# Editing a nanobody against a bacterial ribosomal subunit interface protein

The target, a ribosomal subunit interface protein from bacteria: MQVQFNTDESVEGHEAMSQHAEEVVQRVLGRFGEQITRVEIHVSDVNGNKPGDNDKRCLMEARLAGRQPIAVTELAGSVHQAIDGAAQKLKRSVDSTLAKLADRRTPVSMPEDLPESPAD

The starting nanobody (VHH): QVQLVESGGGLVQAGGSLRLSCAASGFTVRDEFMGWYRQAPGKQRELVAAITKGGGPVYADFVEGRFTISRGNAKNTVYLQMNSLSVEDTAVYYCATHLTRRPGLFRVYWGQGTQVTVSS

The two are predicted to dock like this:
């Protein structure tokens, strides 16, 4: 799987953080390597020049082969924590999605009147 | 020149609904990260929802399934459908985009904001 790491101008140490983000994604999400084609990461500092609680945001998207992407967000006190937390959230969302797909049992009885309205 | 113009805010009773719009110019919303943020008085700005370049929606935990982000590509507009509103949702809502400046680097552009007020 490919990892794309992006930051805004306020985040320093881009190369070291990119390397760390890649290591975290491989450790946490590597078992989905056949299903995930790309992980895209956006890191920013929401407080700018103030030190403060939970001022680093990591937005992380998994692109699944042949399916709608899954994305999560994590706010934390450091970039490392934000990346770690986002990766764990993404793992849980991917696990849940793939578990639903792996449940391919033949329905014994499926209600035929499940109304669905497509969202525009 | 990049511009984002929010609309659709207003006064609504708790339990009610609003649909926010963000009209974009100077870039194509289809190809870019688009997000909705909010800021209540005395609080820092926080992510509400985003739609990634890959089309994966992401929601803050406090949304709890009540909001839906979508794109109207024909009108170069992004929407936030907000249902089951509560007093805690009262804030100025901002549209934002992450536009790539160089590989691995983005800049955040903001709209002017639209006020949402939820009365009990």
């Amino acid at each position: 799987m490919q990892v794309q790491f992006n930051t805004d101008e306020s985040v320093e140490g881009h190369e070291a953080m990119s390397q760390h983000a890649e290591e975290v994604v491989q450790r946490v999400l590597g078992r989905f390597g056949e299903q995930i084609t790309r992980v895209e990461i956006h890191v920013s500092d929401v407080n700018g020049n103030k030190p403060g609680d939970n001022d680093k945001r990591c937005l992380m998207e998994a692109r699944l082969a042949g399916r709608q992407p899954i994305a999560v967000t994590e706010l934390a006190g450091s970039v490392h924590q934000a990346i770690d937390g986002a990766a764990q959230k993404l793992k849980r969302s991917v696990d849940s999605t793939l578990a639903k797909l792996a449940d391919r049992r033949t329905p014994v009885s499926m209600p035929e009147d499940l109304p669905e309205s497509p969202a525009d | 020149q990049v511009q984002l113009v929010e609309s659709g805010g207003g006064l609504v009773q708790a339990g009610g609904s609003l649909r926010l719009s963000c009209a974009a110019s100077g870039f194509t919303v289809r190809d870019e990260f688009m997000g909705w943020y909010r800021q209540a008085p005395g609080k820092q700005r926080e992510l509400v929802a985003a739609i990634t370049k890959g089309g994966g929606p992401v929601y803050a935990d406090f949304v709890e399934g009540r909001f839906t982000i979508s794109r109207g590509n024909a009108k170069n507009t992004v929407y936030l459908q907000m249902n089951s509103l509560s007093v805690e949702d009262t804030a100025v809502y901002y549209c934002a985009t992450h536009l790539t400046r160089r590989p691995g680097l983005f800049r955040v552009y903001w709209g002017q904001g639209t006020q949402v007020t939820v009365s009990s």

The site lay mainly on the target's β-strands. The nanobody's CDR3 ran alongside target residues N6 to E9 and reached H42, while CDR1 met H42 and L59. CDR2 covered the target's L59, E61 and A71 to T73, and the framework added contacts with N47, R57 and T73.

All structures and outcomes here were computed, and none was tested by experiment. Each candidate was compared with the parent sequence, meaning the best design up to that point. Edits always refer to the nanobody, and numbering is sequential along each chain, with no antibody scheme applied.

## L105G

In CDR3, L105 rested against the target's loop residues D8 and E9. With glycine in its place, predicted affinity fell.

G105 only grazed target T7. Elsewhere, binder R45 gained a backbone hydrogen bond to target R57, while binder L47, G54 and V58 each lost a contact. The leucine probably helped seat the nanobody as well as covering its own patch.

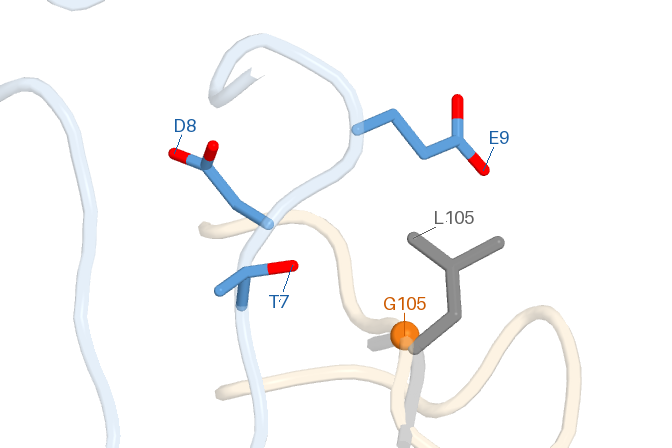
L105G is shown with the old side chain in gray, the new residue in orange and target T7, D8 and E9 in blue. Dashes in these pictures mark polar contacts in a single prediction; the discussion ignores those that don't recur across predictions.

## F33H+P57A+G104A

F33 in CDR1 lay against target H42 and L59, and P57 in CDR2 brushed A71. The backbone of G104 in CDR3 hydrogen-bonded to target T7 and H14. This candidate came out far behind in the prediction.

It could not be placed reliably on the target. A more polar ring beside L59 or a methyl group at the backbone pairing might have been responsible, but the edits could not be separated.

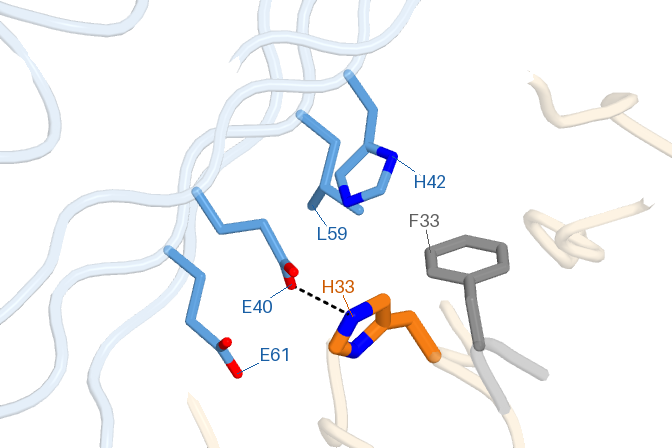
F33H is shown with target E40, H42, L59 and E61.

## F106T

F106 in CDR3 contacted target N6, T7, D8 and H42, and its backbone paired with that of T7. Predicted affinity dropped steeply with threonine.

No dependable binding arrangement emerged. A small, branched side chain presumably could not span the surface that the phenyl ring had covered between two strands.

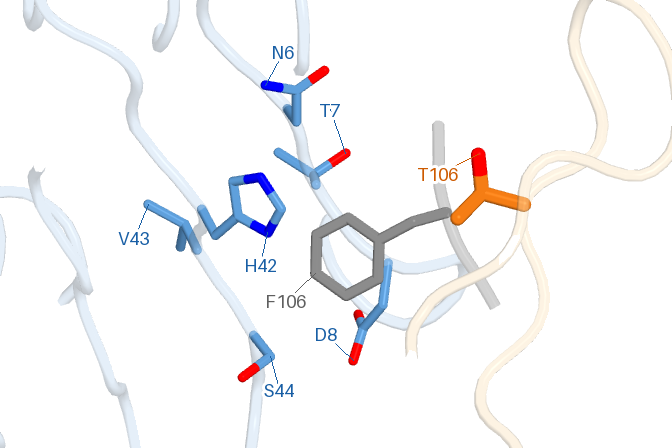
F106T is laid onto the parent's pose, near target N6, T7, D8 and H42.

## K53E+G104Y+R107Y

K53 in CDR2 lightly touched target E40 and R63. In CDR3, G104 made its backbone bonds to T7 and H14, and R107 skimmed E9. The combination was far inferior by the score.

The modelled complex was too uncertain to show whether the charge reversal, either new ring or their sum was at fault.

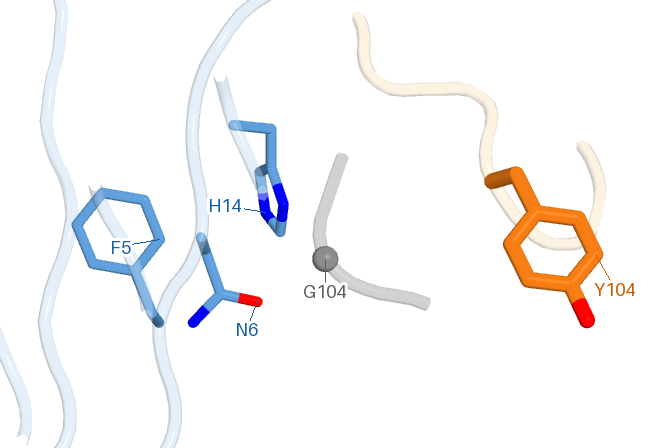
G104Y is laid onto the parent's pose, beside target F5, N6 and H14.

## T52Y

T52 in CDR2 sat against the target's strand residue E61 and hydrogen-bonded to it. Tyrosine made the predicted affinity much lower.

The nanobody no longer had a well-defined position. Tyrosine also carries a hydroxyl, but holds it much farther from the backbone, on a ring that probably did not fit.

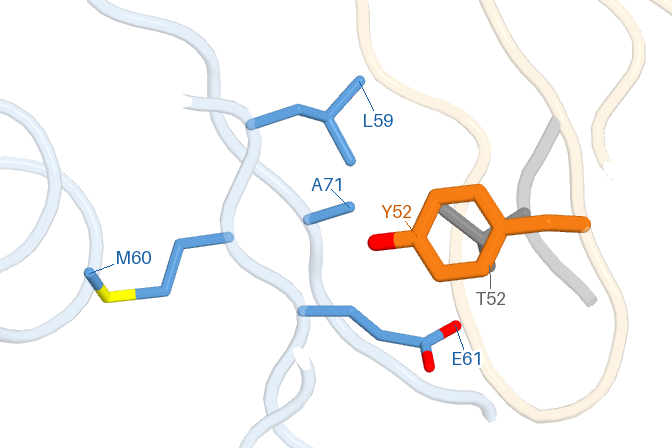
T52Y is overlaid on the parent's pose, with target L59, M60, E61 and A71.

## T52V

The next candidate exchanged the same threonine, the partner of target E61, for valine. It came out behind in the prediction.

Its placement was also uncertain. Valine is almost the same shape as threonine but has a methyl in place of the hydroxyl, which suggests that the bond to the E61 carboxylate mattered. The greater loss with tyrosine suggests that size mattered too.

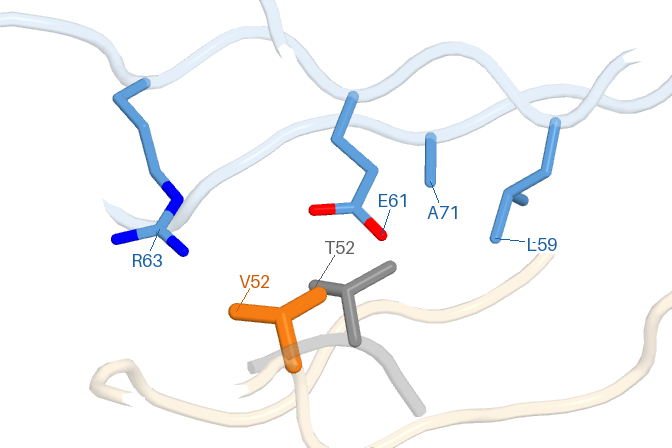
T52V is shown with target L59, E61, R63 and A71.

## H98Y

H98 in CDR3 leaned on target H42 and shared a hydrogen bond with it. The tyrosine candidate was markedly inferior by the score.

The prediction settled on no clear complex. A longer, rigid aromatic side chain may have crowded the target around H42.

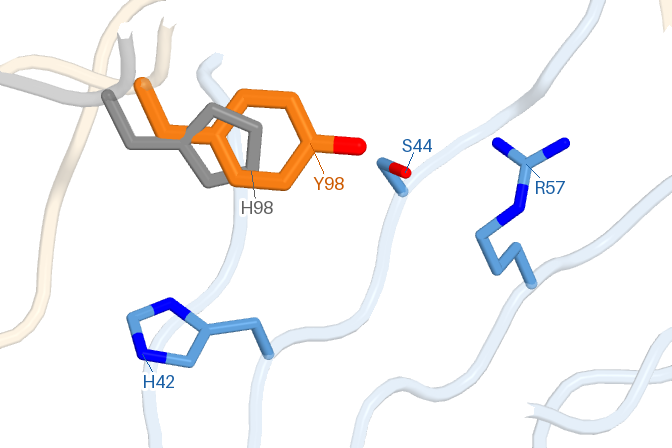
H98Y is shown with target H42, S44 and R57.

## P57I

P57 in CDR2 made only glancing contact with target A71. With isoleucine, predicted affinity rose, and this candidate became the parent sequence.

I57 touched A71 just as lightly, so direct contact did not explain the gain. However, a backbone hydrogen bond to target E61 moved from binder G54 to G56. Removing proline's constraint on the backbone may have let the loop settle more favorably.

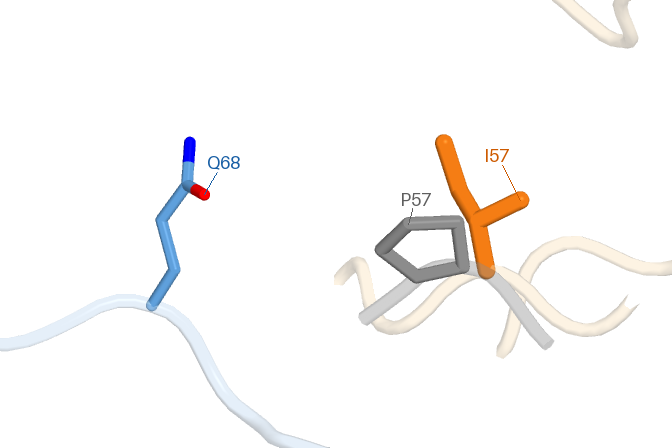
P57I is shown with target Q68.

## L105D+F106Q+V108K

All three edits lay in CDR3. L105 covered target D8 and E9, and V108 grazed D8. F106 paired with T7 and lay against N6 to D8, H42 and, in this parent, S44. Predicted affinity fell sharply.

No trustworthy geometry was obtained. Aspartate may have been repelled by the acidic D8 and E9, and glutamine lacks phenylalanine's broad nonpolar face, though neither effect was isolated.

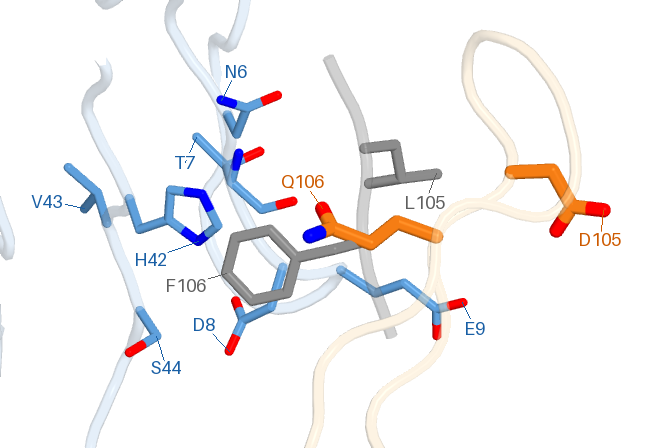
F106Q and L105D are laid onto the parent's pose, with target N6 to E9 and H42 to S44.

## K53Y+G56M+G104L

In this parent's CDR2, K53 had no consistent partner, and the G56 backbone bonded to target E61. G104 in CDR3 still bonded to T7 and H14. Enlarging all three left the candidate far behind in the prediction.

Its binding mode was unresolved. Glycine fits spaces and backbone angles that other residues cannot, so losing two at once was a plausible cause.

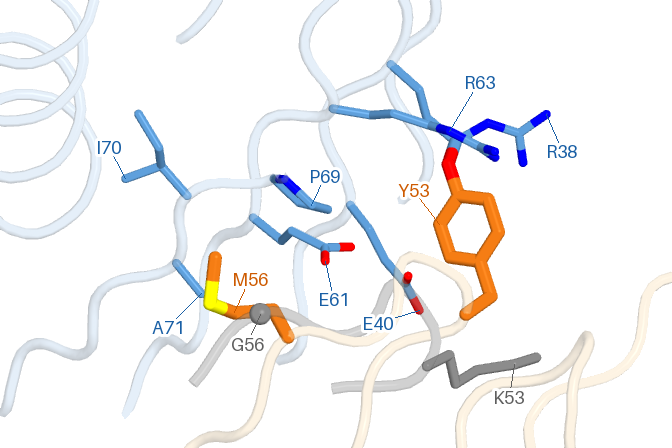
G56M and K53Y are shown with target E40, E61, R63 and P69 to A71.

## G104Y

Here G104, with its backbone bonds to target T7 and H14, was edited alone. Predicted affinity was lower than for the parent sequence.

Y104 kept the pairing with T7 and laid its ring against target Q4, but the bond to H14 was gone. The added contact apparently did not make up for the close fit that glycine allowed.

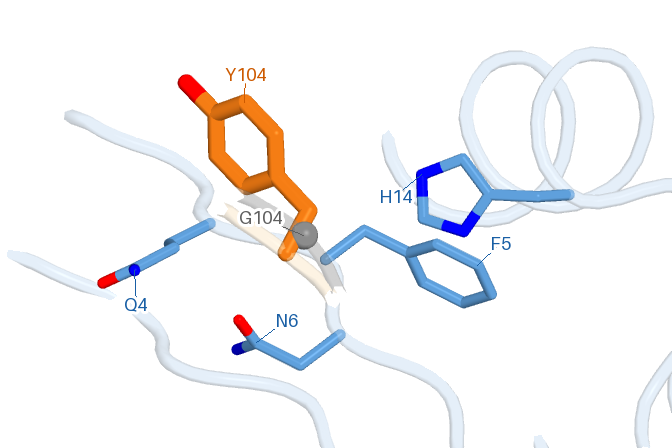
G104Y is shown with target Q4, F5, N6 and H14.

## K53E

This edit reversed the charge of K53, the CDR2 residue with no lasting hold on the target. Predicted affinity was essentially unchanged, and the parent sequence was kept.

E53 hydrogen-bonded to target H42 but also approached the negatively charged E40, so the two effects may have cancelled. Neither K53E nor G104Y alone matched the large loss of K53E+G104Y+R107Y. That hints at R107Y or the combination, although the parent had changed in between.

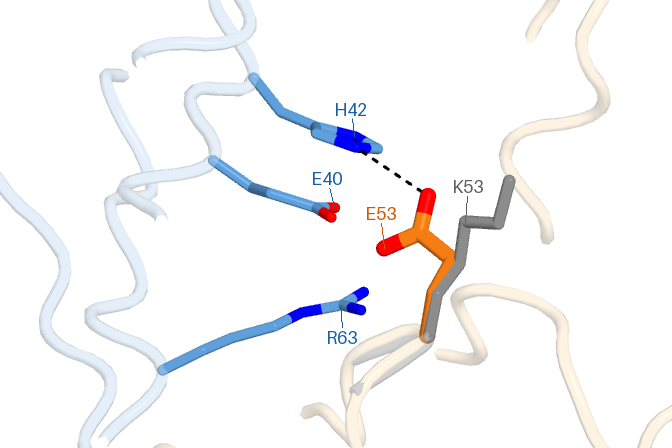
K53E is shown with target E40, H42 and R63.

## G56H

G56 in CDR2 contacted target E61 through a backbone hydrogen bond. With histidine there, the candidate was far inferior by the score.

The nanobody's position became doubtful. Together with the earlier candidate containing G56M, this suggested too little room for a large side chain.

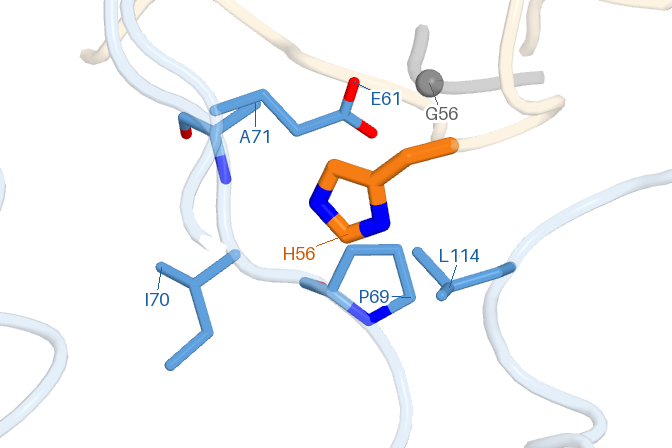
G56H is shown with target E61, P69, I70 and A71.

## H98F+R101K+F106I

Within CDR3, H98 hydrogen-bonded to target H42, R101 formed a salt bridge with E9, and F106 spanned the strands bearing T7 and H42. Predicted affinity was much lower after these edits.

No reliable contacts could be read from the result. Lysine kept the charge and isoleucine stayed nonpolar, but both changed shape, while F98 could not make histidine's hydrogen bond. The losses with H98Y and F106T make those two positions reasonable suspects.

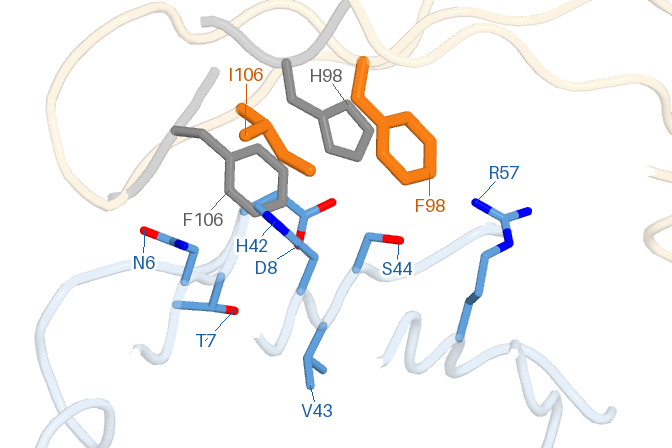
F106I and H98F are shown with target N6 to D8, H42 to S44 and R57.

## T52R

Arginine replaced T52, which still lay against target E61 and hydrogen-bonded to it. The candidate finished far behind its parent in the prediction.

A salt bridge with E61 might have seemed possible, but no convincing complex formed. As with tyrosine, the side chain was probably too large for a position so close to the target, whatever its charge.

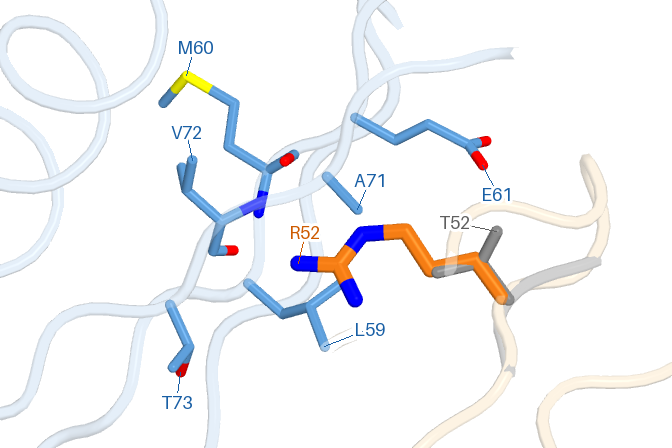
T52R is laid onto the parent's pose, with target L59 to E61 and A71 to T73.

## F33Y

In this parent, F33 in CDR1 rested on target L59. Tyrosine came out ahead in the prediction, and F33Y joined P57I in the parent sequence.

Y33 kept the L59 contact, and binder G54 regained its backbone hydrogen bond to target E61. The six-membered ring likely preserved the fit against leucine. The new hydroxyl had no evident partner, so its benefit may have been indirect.

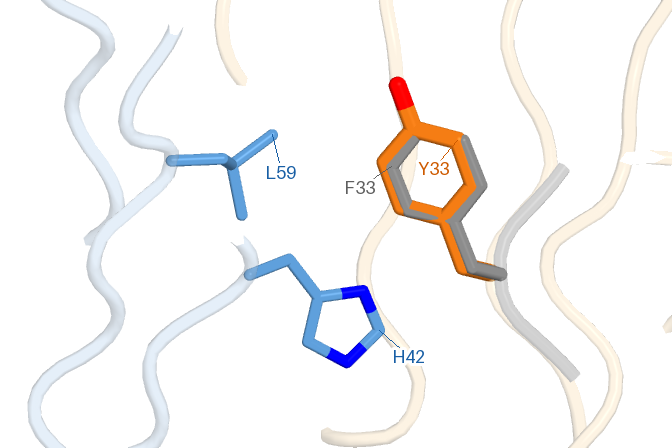
F33Y is shown with target H42 and L59.

## G56A+H98M+V108T

G56 in CDR2 now only skimmed target E61, P69 and A71. In CDR3, H98 lay against H42 and hydrogen-bonded to it, while V108 brushed D8. Predicted affinity was higher, and all three edits were carried forward.

A56 nestled against target P69, I70 and A71. M98 stayed against H42 without the hydrogen bond, and T108 had no persistent contact. Binder F106 also reached target V43, whereas binder L47 lost contact with R57, and binder V58 with V72 and T73.

Alanine's methyl may have filled a gap too small for histidine or methionine. At position 98, flexible methionine may have adapted where six-membered rings could not. No candidate isolated these edits, so none can be given the credit alone.

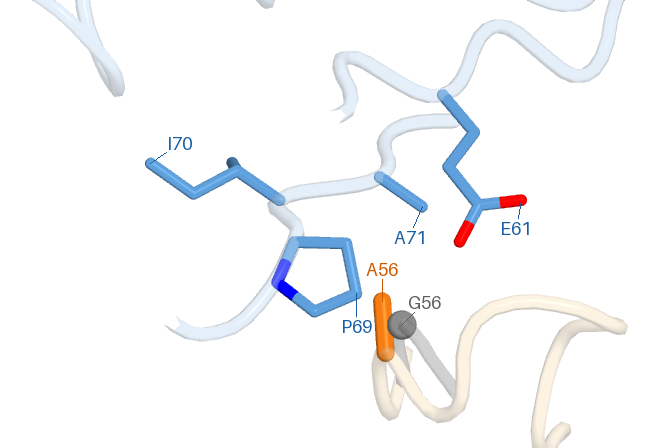
G56A is shown with target E61, P69, I70 and A71.

## F33Y+G56A+P57I+H98M+V108T

The best design overall carried these five edits. It was far superior to the starting nanobody by the score, and its interface was predicted with confidence.

Its sequence: QVQLVESGGGLVQAGGSLRLSCAASGFTVRDEYMGWYRQAPGKQRELVAAITKGGAIVYADFVEGRFTISRGNAKNTVYLQMNSLSVEDTAVYYCATMLTRRPGLFRTYWGQGTQVTVSS

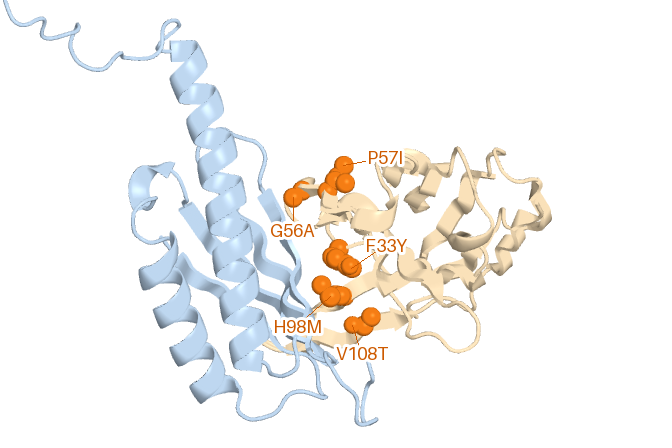
The final complex is shown with the target in pale blue, the nanobody in pale orange and the side chains that differ from the start as orange spheres.

## What this target wants from a binder

In CDR3, the predictions favored glycine at 104 and phenylalanine at 106, both paired through the backbone with target T7, with the ring reaching across to H42, V43 and S44. Between them, leucine at 105 covered target D8 and E9. Position 98 accommodated histidine or, in the best combination, methionine against target H42.

Across the other strands, the predictions favored tyrosine at binder position 33 against target L59, and a small hydrogen-bonding threonine at 52 beside E61. Isoleucine was preferred to proline at 57, and position 56 suited glycine or alanine facing target P69 to A71. Binder Q44, G54 and V58 completed the interface at target N47, E61 and A71 respectively, but were never varied.

The predictions disfavored bulky side chains at binder positions 52, 56 and 104, six-membered rings at 98, and removal of the hydroxyl at 52, the side chain at 105 or the ring at 106. Overall, they favored keeping residues 104 to 106 and T52 intact while making modest changes in size and shape around them.